A binder for this site on a pyridoxamine 5'-phosphate oxidase family protein from a Spirochaetales bacterium has two chemical problems to solve. Exposed target backbone needs hydrogen-bond partners to replace water, and the surrounding aromatic and aliphatic side chains need nonpolar cover that also accommodates nearby lysines. All structures and binding outcomes here come from computational prediction, not measurement.

Target sequence: MTAHDFMEKFRLMLEDTQSGILATTDSEGYPNMRYMTPTLVPGKDGLLYAVTAQHFPKVTDIAKNSRVSWLFTAARTREVYSLRGLIRVIDNPRFKSEILEQLGKGLETFWKLNEDPSLLVCLETVLESAEYFNPKTAEKSQVSFAS

Starting binder, 83 residues: SSSRRLRRAWERFKREMERLFEELERLARPSGGDADMFVNPRGNLIFDVAFNPGSPNFREIAALIRRALRARRRYRRRLARLA

Predicted starting complex, target first:
């Protein structure tokens, strides 16, 4: 499977499934995991975006260790997508605004989360490699996104 | 009237998501976990919900995440029918 073919399958899975797990490493060297709703942005090839609250411990943790894994399991097919890369907080105000616009303007219409939506930050993962696994057929593929 | 039906569909969905989030937050708390969830009238859903394999509640958190995603699917189908 080529990197392009992987990303097309992944994009379709993500549109349907919506959620994945982000794994980060804390200052004690332990992995921490959470369900998140990442997205792909047209024209931003090899990049995966998400939002989180600025005060959550993961924001500090990724500043110290940017190596992360993302794990996705397709809701119906149970196909597994495992991605590795380098994550960072987006600190460019114009770019942050663009990503937040794609996720939905009017954070007052996003309800019951953070009482202060100005505390949201965007995360960007630069993908390095990935693995696909189909548990029904035992099919495996590994891809690299290095250029 | 279509506008009124859309508002009622949104309010119902919002209340359901509120109840789910309260339970997610409660279940995440013992693992020192962060929990955050956003929804909008278009049916976009953003969440950030801690789970750790050592957490006594990680299976319940996973089940609630699945329930939230199913509720979102039902709401989006209703929006499509009302359009």
């Amino acid at each position: 499977m080529t990197a392009h073919d992987f990303m097309e399958k992944f994009r379709l899975m993500l549109e349907d499934t919506q959620s994945g797990i982000l794994a980060t490493t804390d200052s004690e060297g332990y992995p921490n995991m959470r369900y998140m709703t990442p997205t792909l942005v047209p024209g931003k090839d090899g990049l995966l975006y998400a939002v989180t609250a600025q005060h959550f411990p993961k924001v500090t943790d990724i500043a110290k260790n940017s190596r992360v894994s993302w794990l996705f399991t397709a809701a119906r097919t149970r196909e597994v997508y495992s991605l590795r890369g380098l994550i960072r907080v987006i600190d460019n105000p114009r770019f942050k605004s663009e990503i937040l616009e794609q996720l939905g303007k009017g954070l007052e219409t996003f309800w019951k989360l953070n009482e202060d939506p100005s505390l949201l930050v965007c995360l960007e993962t630069v993908l390095e490699s990935a693995e696909y696994f189909n548990p029904k057929t035992a099919e495996k593929s590994q891809v690299s996104f290095a250029s | 009237s279509s506008s009124r039906r859309l508002r009622r569909a949104w309010e119902r969905f919002k209340r359901e998501m509120e109840r789910l989030f309260e339970e997610l937050e409660r279940l995440a708390r013992p693992s020192g976990g962060d929990a955050d969830m956003f929804v909008n009238p278009r049916g976009n859903l953003i969440f950030d919900v801690a789970f750790n394999p050592g957490s006594p509640n990680f299976r319940e958190i996973a089940a609630l995440i699945r329930r939230a995603l199913r509720a979102r699917r039902r709401y989006r189908r209703r929006l499509a029918r009302l359009a």

The binder has two strands between two helices. Its first strand pairs with the backbone of target Trp111 and Leu113, and its second with target Tyr35. Every mutation is in the binder, and each variant is built on and compared with the baseline, the best design so far.

## Variant 1: positions 45 and 47

The predicted effect on affinity of Leu45 to Asn with Phe47 to Ser is strongly detrimental. In the second strand, Leu45 only grazes target Thr37, while Phe47 lies against target Ser19, Tyr35, Met36 and Thr37. The variant has no reliable pose. Making both side chains small and polar may remove too much nonpolar surface, but their effects cannot be separated.

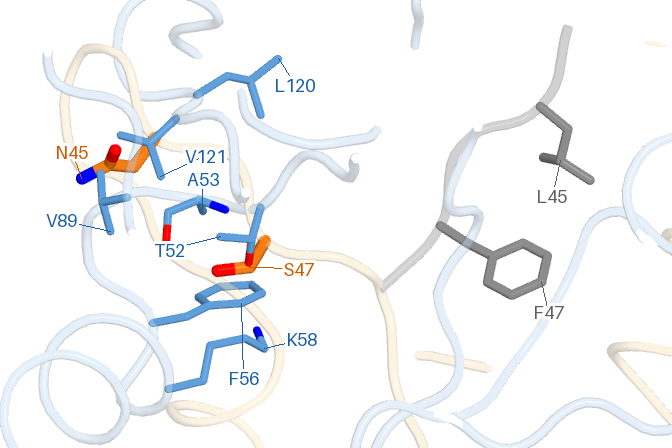
Phe47 to Ser and Leu45 to Asn, overlaid on the baseline pose near target Thr52, Phe56 and Lys58, with old side chains gray, new ones orange and target residues blue. In every panel, a dashed line is a polar contact in that particular model; the text counts only contacts that most of the models share.

## Variant 2: positions 21 and 36

The likely effect of Phe21 to Pro with Asp36 to Arg is that predicted binding gets weaker. Phe21 originally touches target Lys112 and Asp36 touches target Phe56; the new contacts are uncertain. Proline may disrupt the first helix, and arginine brings positive charge toward a lysine-bearing surface.

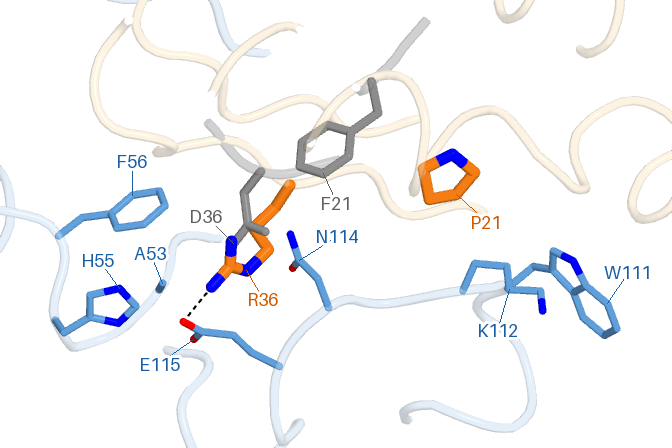
Asp36 to Arg and Phe21 to Pro, with target Phe56, Trp111 and Lys112.

## Variant 3: positions 14 and 51

Lys14 to Thr with Phe51 to Trp probably impairs binding, by prediction. Lys14, in the first helix, rests on target Trp111. The loop residue Phe51 fits against target Ile21, Met33, Arg34 and Tyr35. No dependable pose emerges, perhaps because tryptophan crowds that patch or threonine serves the helix poorly.

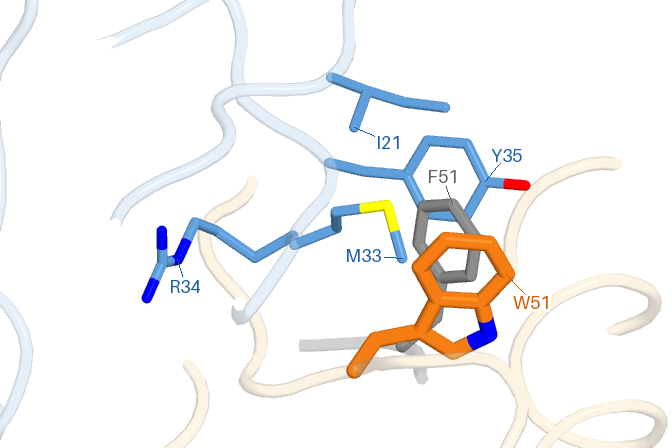
Phe51 to Trp, with target Ile21, Met33, Arg34 and Tyr35.

## Variant 4: positions 18 and 47

Against the target, the variant with Glu18 to Met and Phe47 to Thr is predicted to perform on par with the baseline. Thr47 keeps the backbone hydrogen bond and packing at target Thr37 but gives up the ring's other contacts. Met18 reaches target Leu113, whereas Glu18 only brushed target Trp111. That gain may offset a loss, or the ring may be dispensable. The starting design remains the baseline.

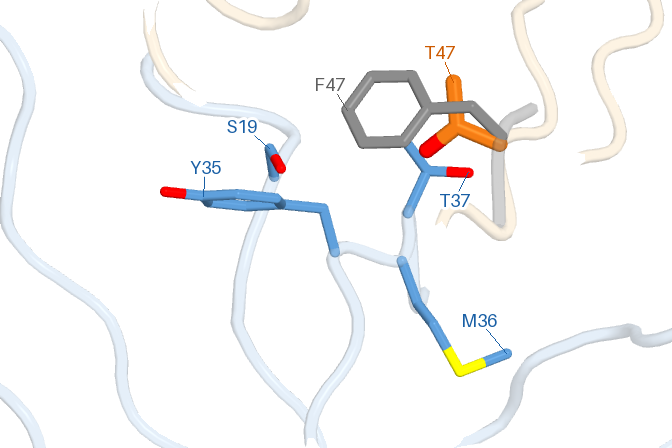
Phe47 to Thr, with target Ser19, Tyr35, Met36 and Thr37.

## Variant 5: positions 34 and 48

Relative to the baseline, Asp34 to Pro with Asp48 to Leu sharply lowers predicted affinity. Both aspartates touch target Phe56, and Asp48 also hydrogen-bonds to target Thr52 and forms a salt bridge with target Lys58. Leucine can make neither polar interaction, which could explain why no clear pose appears, though proline also constrains the loop at 34.

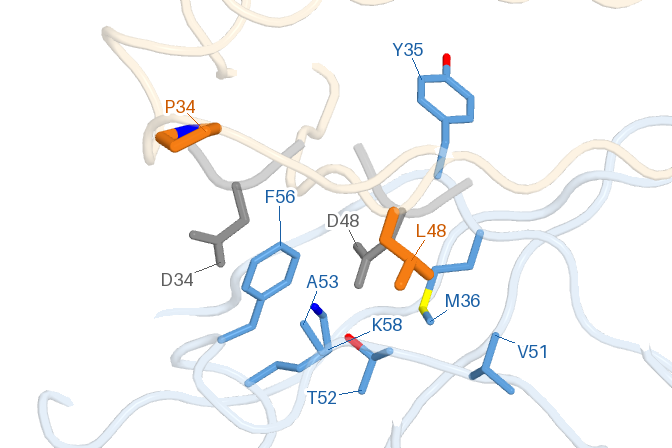
Asp48 to Leu and Asp34 to Pro, overlaid on the baseline pose near target Thr52, Phe56 and Lys58.

## Variant 6: positions 40, 46 and 61

With Asn40 to Val, Ile46 to Lys and Ile61 to Met, modelled binding falls far short of the baseline. Originally, Asn40 meets target Phe110, Ile46 meets target Val51 and Phe110, and Ile61 meets target Tyr35. The variant's placement is uncertain. Burying lysine's charge in a hydrophobic patch is a plausible cause, although no mutation is tested alone.

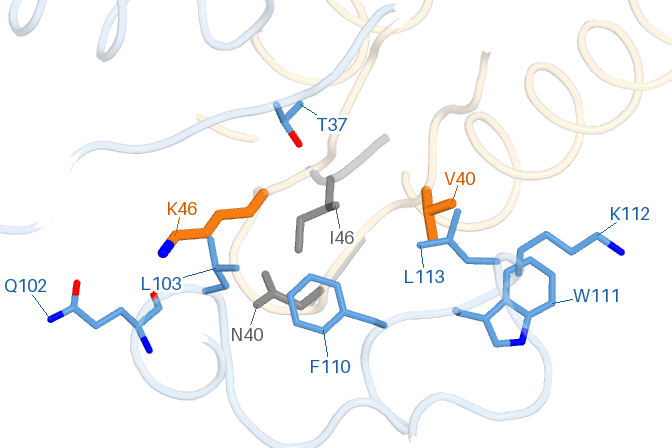
Ile46 to Lys and Asn40 to Val, overlaid on the baseline pose near target Leu103, Phe110 and Trp111.

## Variant 7: positions 34 and 45

The computed effect on affinity of Asp34 to Pro with Leu45 to Asp is severely detrimental. Neither the Asp34 contact with target Phe56 nor Leu45's light touch on target Thr37 can be followed into a trustworthy pose. Leu45 may matter more to the binder's own fold than to the interface, but the proline again confounds the comparison.

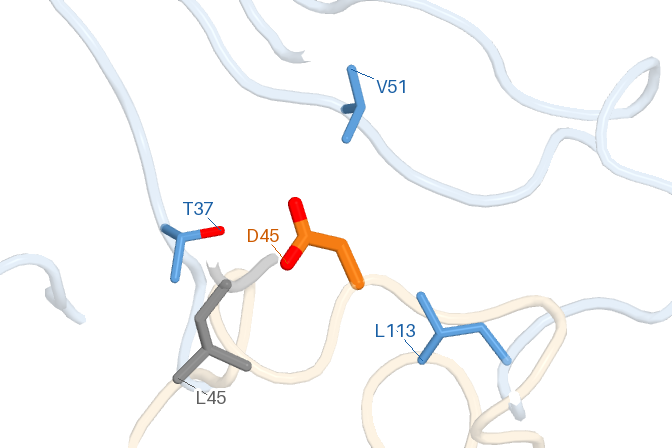
Leu45 to Asp, overlaid on the baseline pose near target Thr37, Val51 and Leu113.

## Variant 8: positions 18 and 38

The expected effect of Glu18 to Arg with Phe38 to Trp is much stronger binding. In the first strand, Trp38 keeps the phenylalanine's contacts with target Phe110 and Leu120 and adds target Trp111 and Lys112. Arg18 reaches target Leu113, and the backbone of binder Leu45 gains a hydrogen bond to target Gln18.

The larger ring plausibly fills spare room. Met18 also reached target Leu113 without a net gain, which hints at a role for Trp38 but does not isolate it. Both mutations enter the baseline.

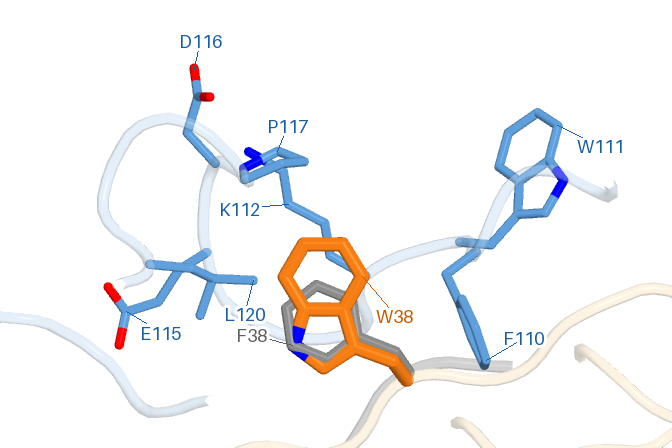
Phe38 to Trp, with target Phe110, Trp111, Lys112 and Leu120.

## Variant 9: positions 14, 36 and 47

Lys14 to Glu, Asp36 to Tyr and Phe47 to Met together are predicted to impair binding greatly. Glu14 largely withdraws from target Trp111, and Met47 loses target Ser19 and Met36 along with backbone pairing at target Thr37. Tyr36 adds contacts with target Thr52 and Leu120, but evidently this extra packing does not make up for the other changes.

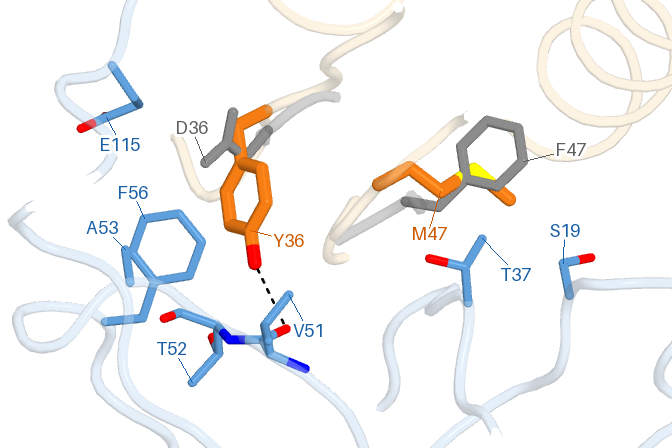
Phe47 to Met and Asp36 to Tyr, with target Ser19, Thr37, Thr52 and Phe56.

## Variant 10: positions 14, 46 and 69

The variant with Lys14 to Arg, Ile46 to Leu and Leu69 to Phe performs far worse than the baseline in the prediction. Arg14 still rests on target Trp111, and Phe69 makes firmer contact with target Gln18 and Ser19. Leu46 keeps target Val51 and Leu103 but loses target Phe110, and binder Leu45 loses its bond to target Gln18. Isoleucine's branching may matter here, beyond hydrophobicity alone.

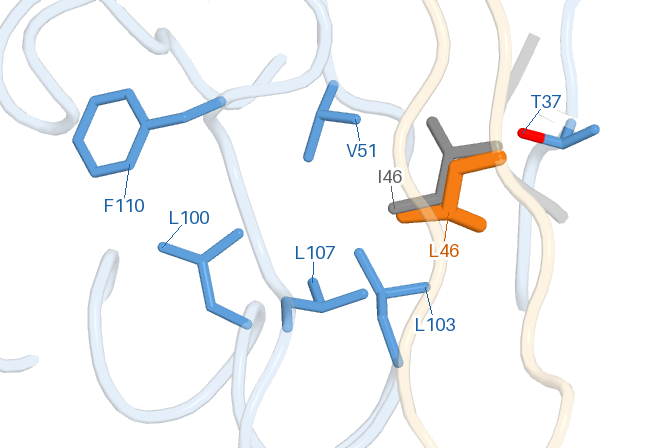
Ile46 to Leu, with target Val51, Leu103 and Phe110.

## Variant 11: positions 25, 34 and 37

Compared with the baseline, Glu25 to Ser, Asp34 to Glu and Met37 to Trp lower modelled affinity substantially. Ser25 loses a faint contact with target Asn114, while Glu34 and Trp37 retain target Phe56 and Leu113, respectively. These local changes explain little. Elsewhere, backbone bonds from binder Leu45 to target Gln18 and from binder Phe47 to target Thr37 disappear, suggesting a shifted second strand.

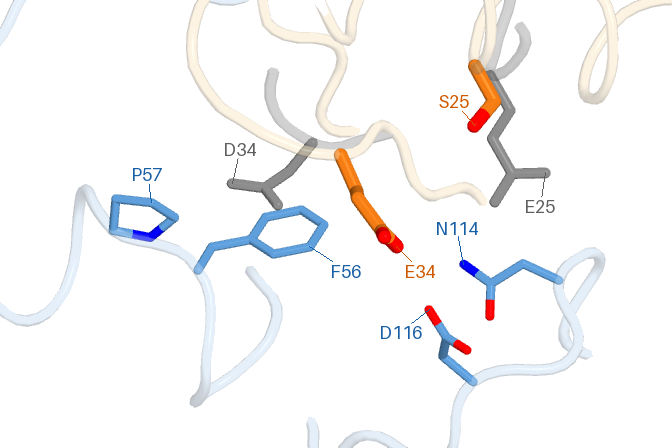
Asp34 to Glu and Glu25 to Ser, with target Phe56 and Asn114.

## Variant 12: positions 14 and 65

With Lys14 to Ile and Ile65 to Asn, predicted binding badly underperforms the baseline. Ile14 no longer holds target Trp111. Asn65, in the second helix, stays on target Tyr35 and gains a hydrogen bond to target Ser19, while binder Phe47 loses target Ser19 and Met36. The new bond may not repay the cost of taking an amide out of water.

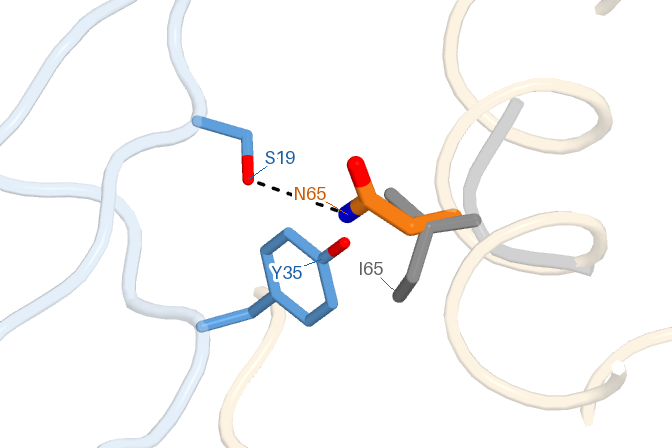
Ile65 to Asn, with target Ser19 and Tyr35.

## Variant 13: positions 49 and 50

The expected effect on affinity of Val49 to Gln with Ala50 to Asp is strongly detrimental. Val49 pairs backbone to backbone with target Tyr35, and Ala50 skims target Met33 and Arg34. The variant finds no convincing pose. Backbone bonds depend on a well-formed strand, which valine favors and aspartate tends to disrupt.

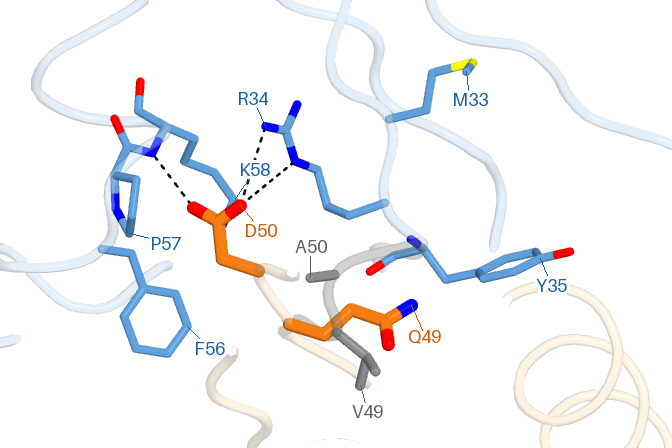
Ala50 to Asp and Val49 to Gln, with target Met33, Arg34 and Tyr35.

## Variant 14: positions 35, 51 and 53

The likely effect of Ala35 to Met, Phe51 to Tyr and Pro53 to Lys is that modelled binding gets much weaker. In the baseline, Ala35's backbone bonds to target Asn114, Phe51 sits against target Ile21 and Tyr35, and Pro53 covers target Met33. The new contacts cannot be assigned. Both larger rings tried at 51 accompany losses, suggesting limited room, though neither comes alone.

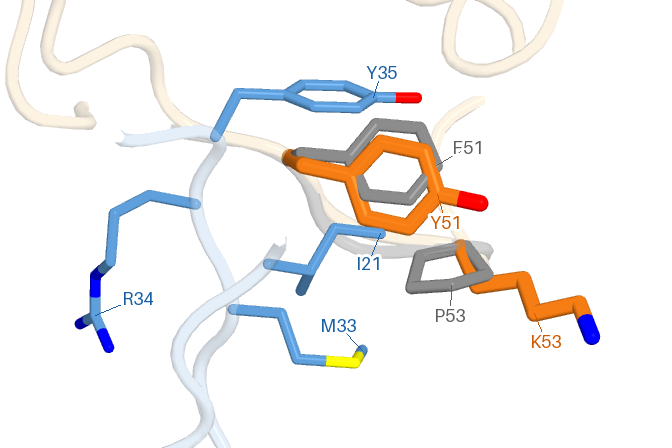
Phe51 to Tyr and Pro53 to Lys, with target Ile21, Met33 and Tyr35.

## Variant 15: positions 34 and 65

Asp34 to Met with Ile65 to Val probably impairs binding severely, according to the model. Met34 extends from target Phe56 to Pro57, and Val65 still touches target Tyr35. Binder Asn40 loses its bond to target Gly104, and binder Phe47 its backbone pairing with target Thr37. Contacts at the mutated positions do not explain so large a drop.

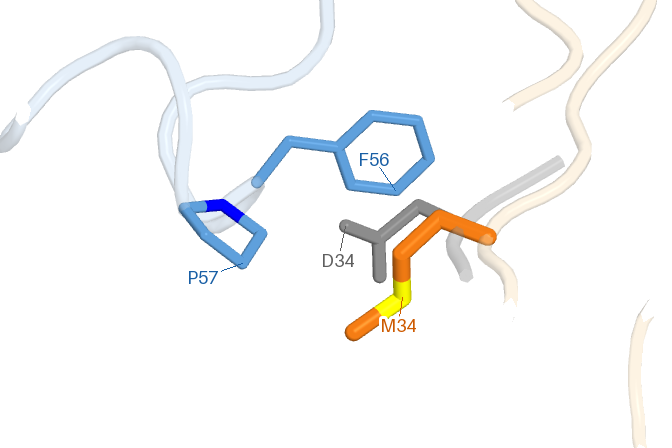
Asp34 to Met, with target Phe56 and Pro57.

## Variant 16: positions 23, 36 and 72

The variant with Glu23 to Arg, Asp36 to Glu and Arg72 to Gln is predicted to perform better than the baseline. Glu36 keeps target Phe56 and gains a salt bridge with target Lys112. Gln72 preserves the hydrogen bond to target Gln18 with less packing, and position 23 has no lasting target contact either way. Binder Trp38 also reaches target Thr52 and Ala53.

The salt bridge may help, but the credit cannot be divided. Binder Phe47 loses its backbone pairing with target Thr37 here too, so that loss alone cannot explain earlier setbacks. All three mutations carry forward.

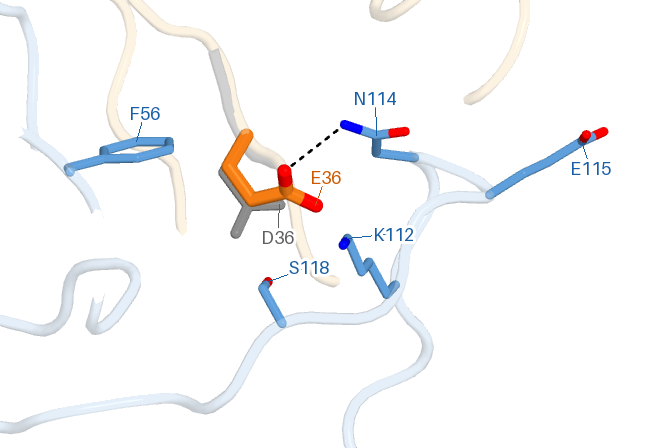
Asp36 to Glu, with target Phe56, Lys112 and Asn114.

## Variant 17: positions 36 and 44

Relative to the baseline, Glu36 to Asp with Asn44 to Gly raises predicted affinity. The restored Asp36 keeps the salt bridge with target Lys112, so glutamate's extra length is unnecessary for it. Gly44 gives up asparagine's hydrogen bond to target Gly104, but binder Asn40 now packs there and bonds to the backbone of target Leu107 and Thr109. Removing a side chain may let Asn40 settle against this loop. Both mutations are kept.

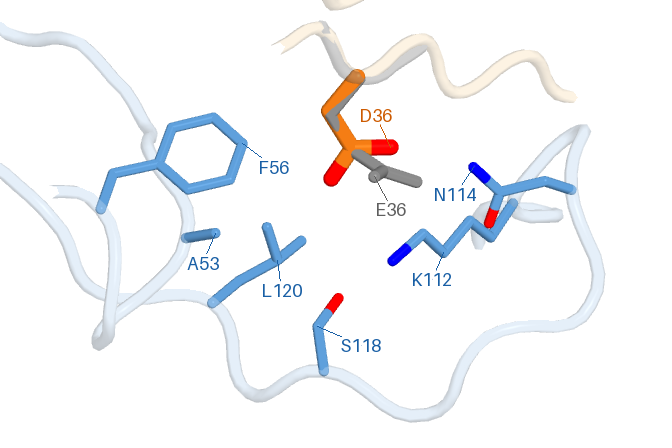
Glu36 to Asp, with target Phe56, Lys112 and Leu120.

## What the target asks of a binder

Variant 17 is the best design overall, predicted to bind far better than the start through a confidently modelled interface. It carries Glu18 to Arg, Glu23 to Arg, Phe38 to Trp, Asn44 to Gly and Arg72 to Gln.

Final sequence: SSSRRLRRAWERFKREMRRLFERLERLARPSGGDADMWVNPRGGLIFDVAFNPGSPNFREIAALIRRALRAQRRYRRRLARLA

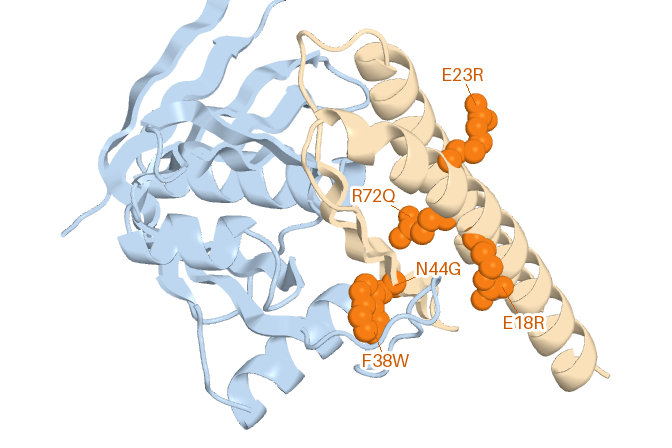
The whole final complex, with the target pale blue, the binder pale orange and side chains that differ from the start as orange spheres.

The predictions favor backbone pairing on both sides of the site: binder Met37 and Val39 with target Leu113 and Trp111, and binder Val49 and Phe51 with target Tyr35 and Met33. Around that framework, they favor a large aromatic at binder position 38 beside target Phe110, isoleucine at 46 against target Val51 and Leu103, phenylalanine at 51, and isoleucines at 61 and 65 on target Tyr35. Phe47 packs broadly, although threonine is tolerated there alongside Met18.

The favored polar contacts are specific. Acidic side chains at binder positions 36 and 48 meet target Lys112 and Lys58. Binder Arg18 bonds to the backbone of target Leu113, and binder Asn40, with glycine at 44, engages the target loop from Gly104 to Thr109.

Because mutations always come in groups, the warnings are inferences. The predictions disfavor proline at binder positions 21 and 34, charge at 46, polar replacements at 45, 49 and 65, larger rings at 51, and loss of the acid at 36 or 48. Every variant replacing binder Lys14 or Asp34 also fares worse, so both are best left in place.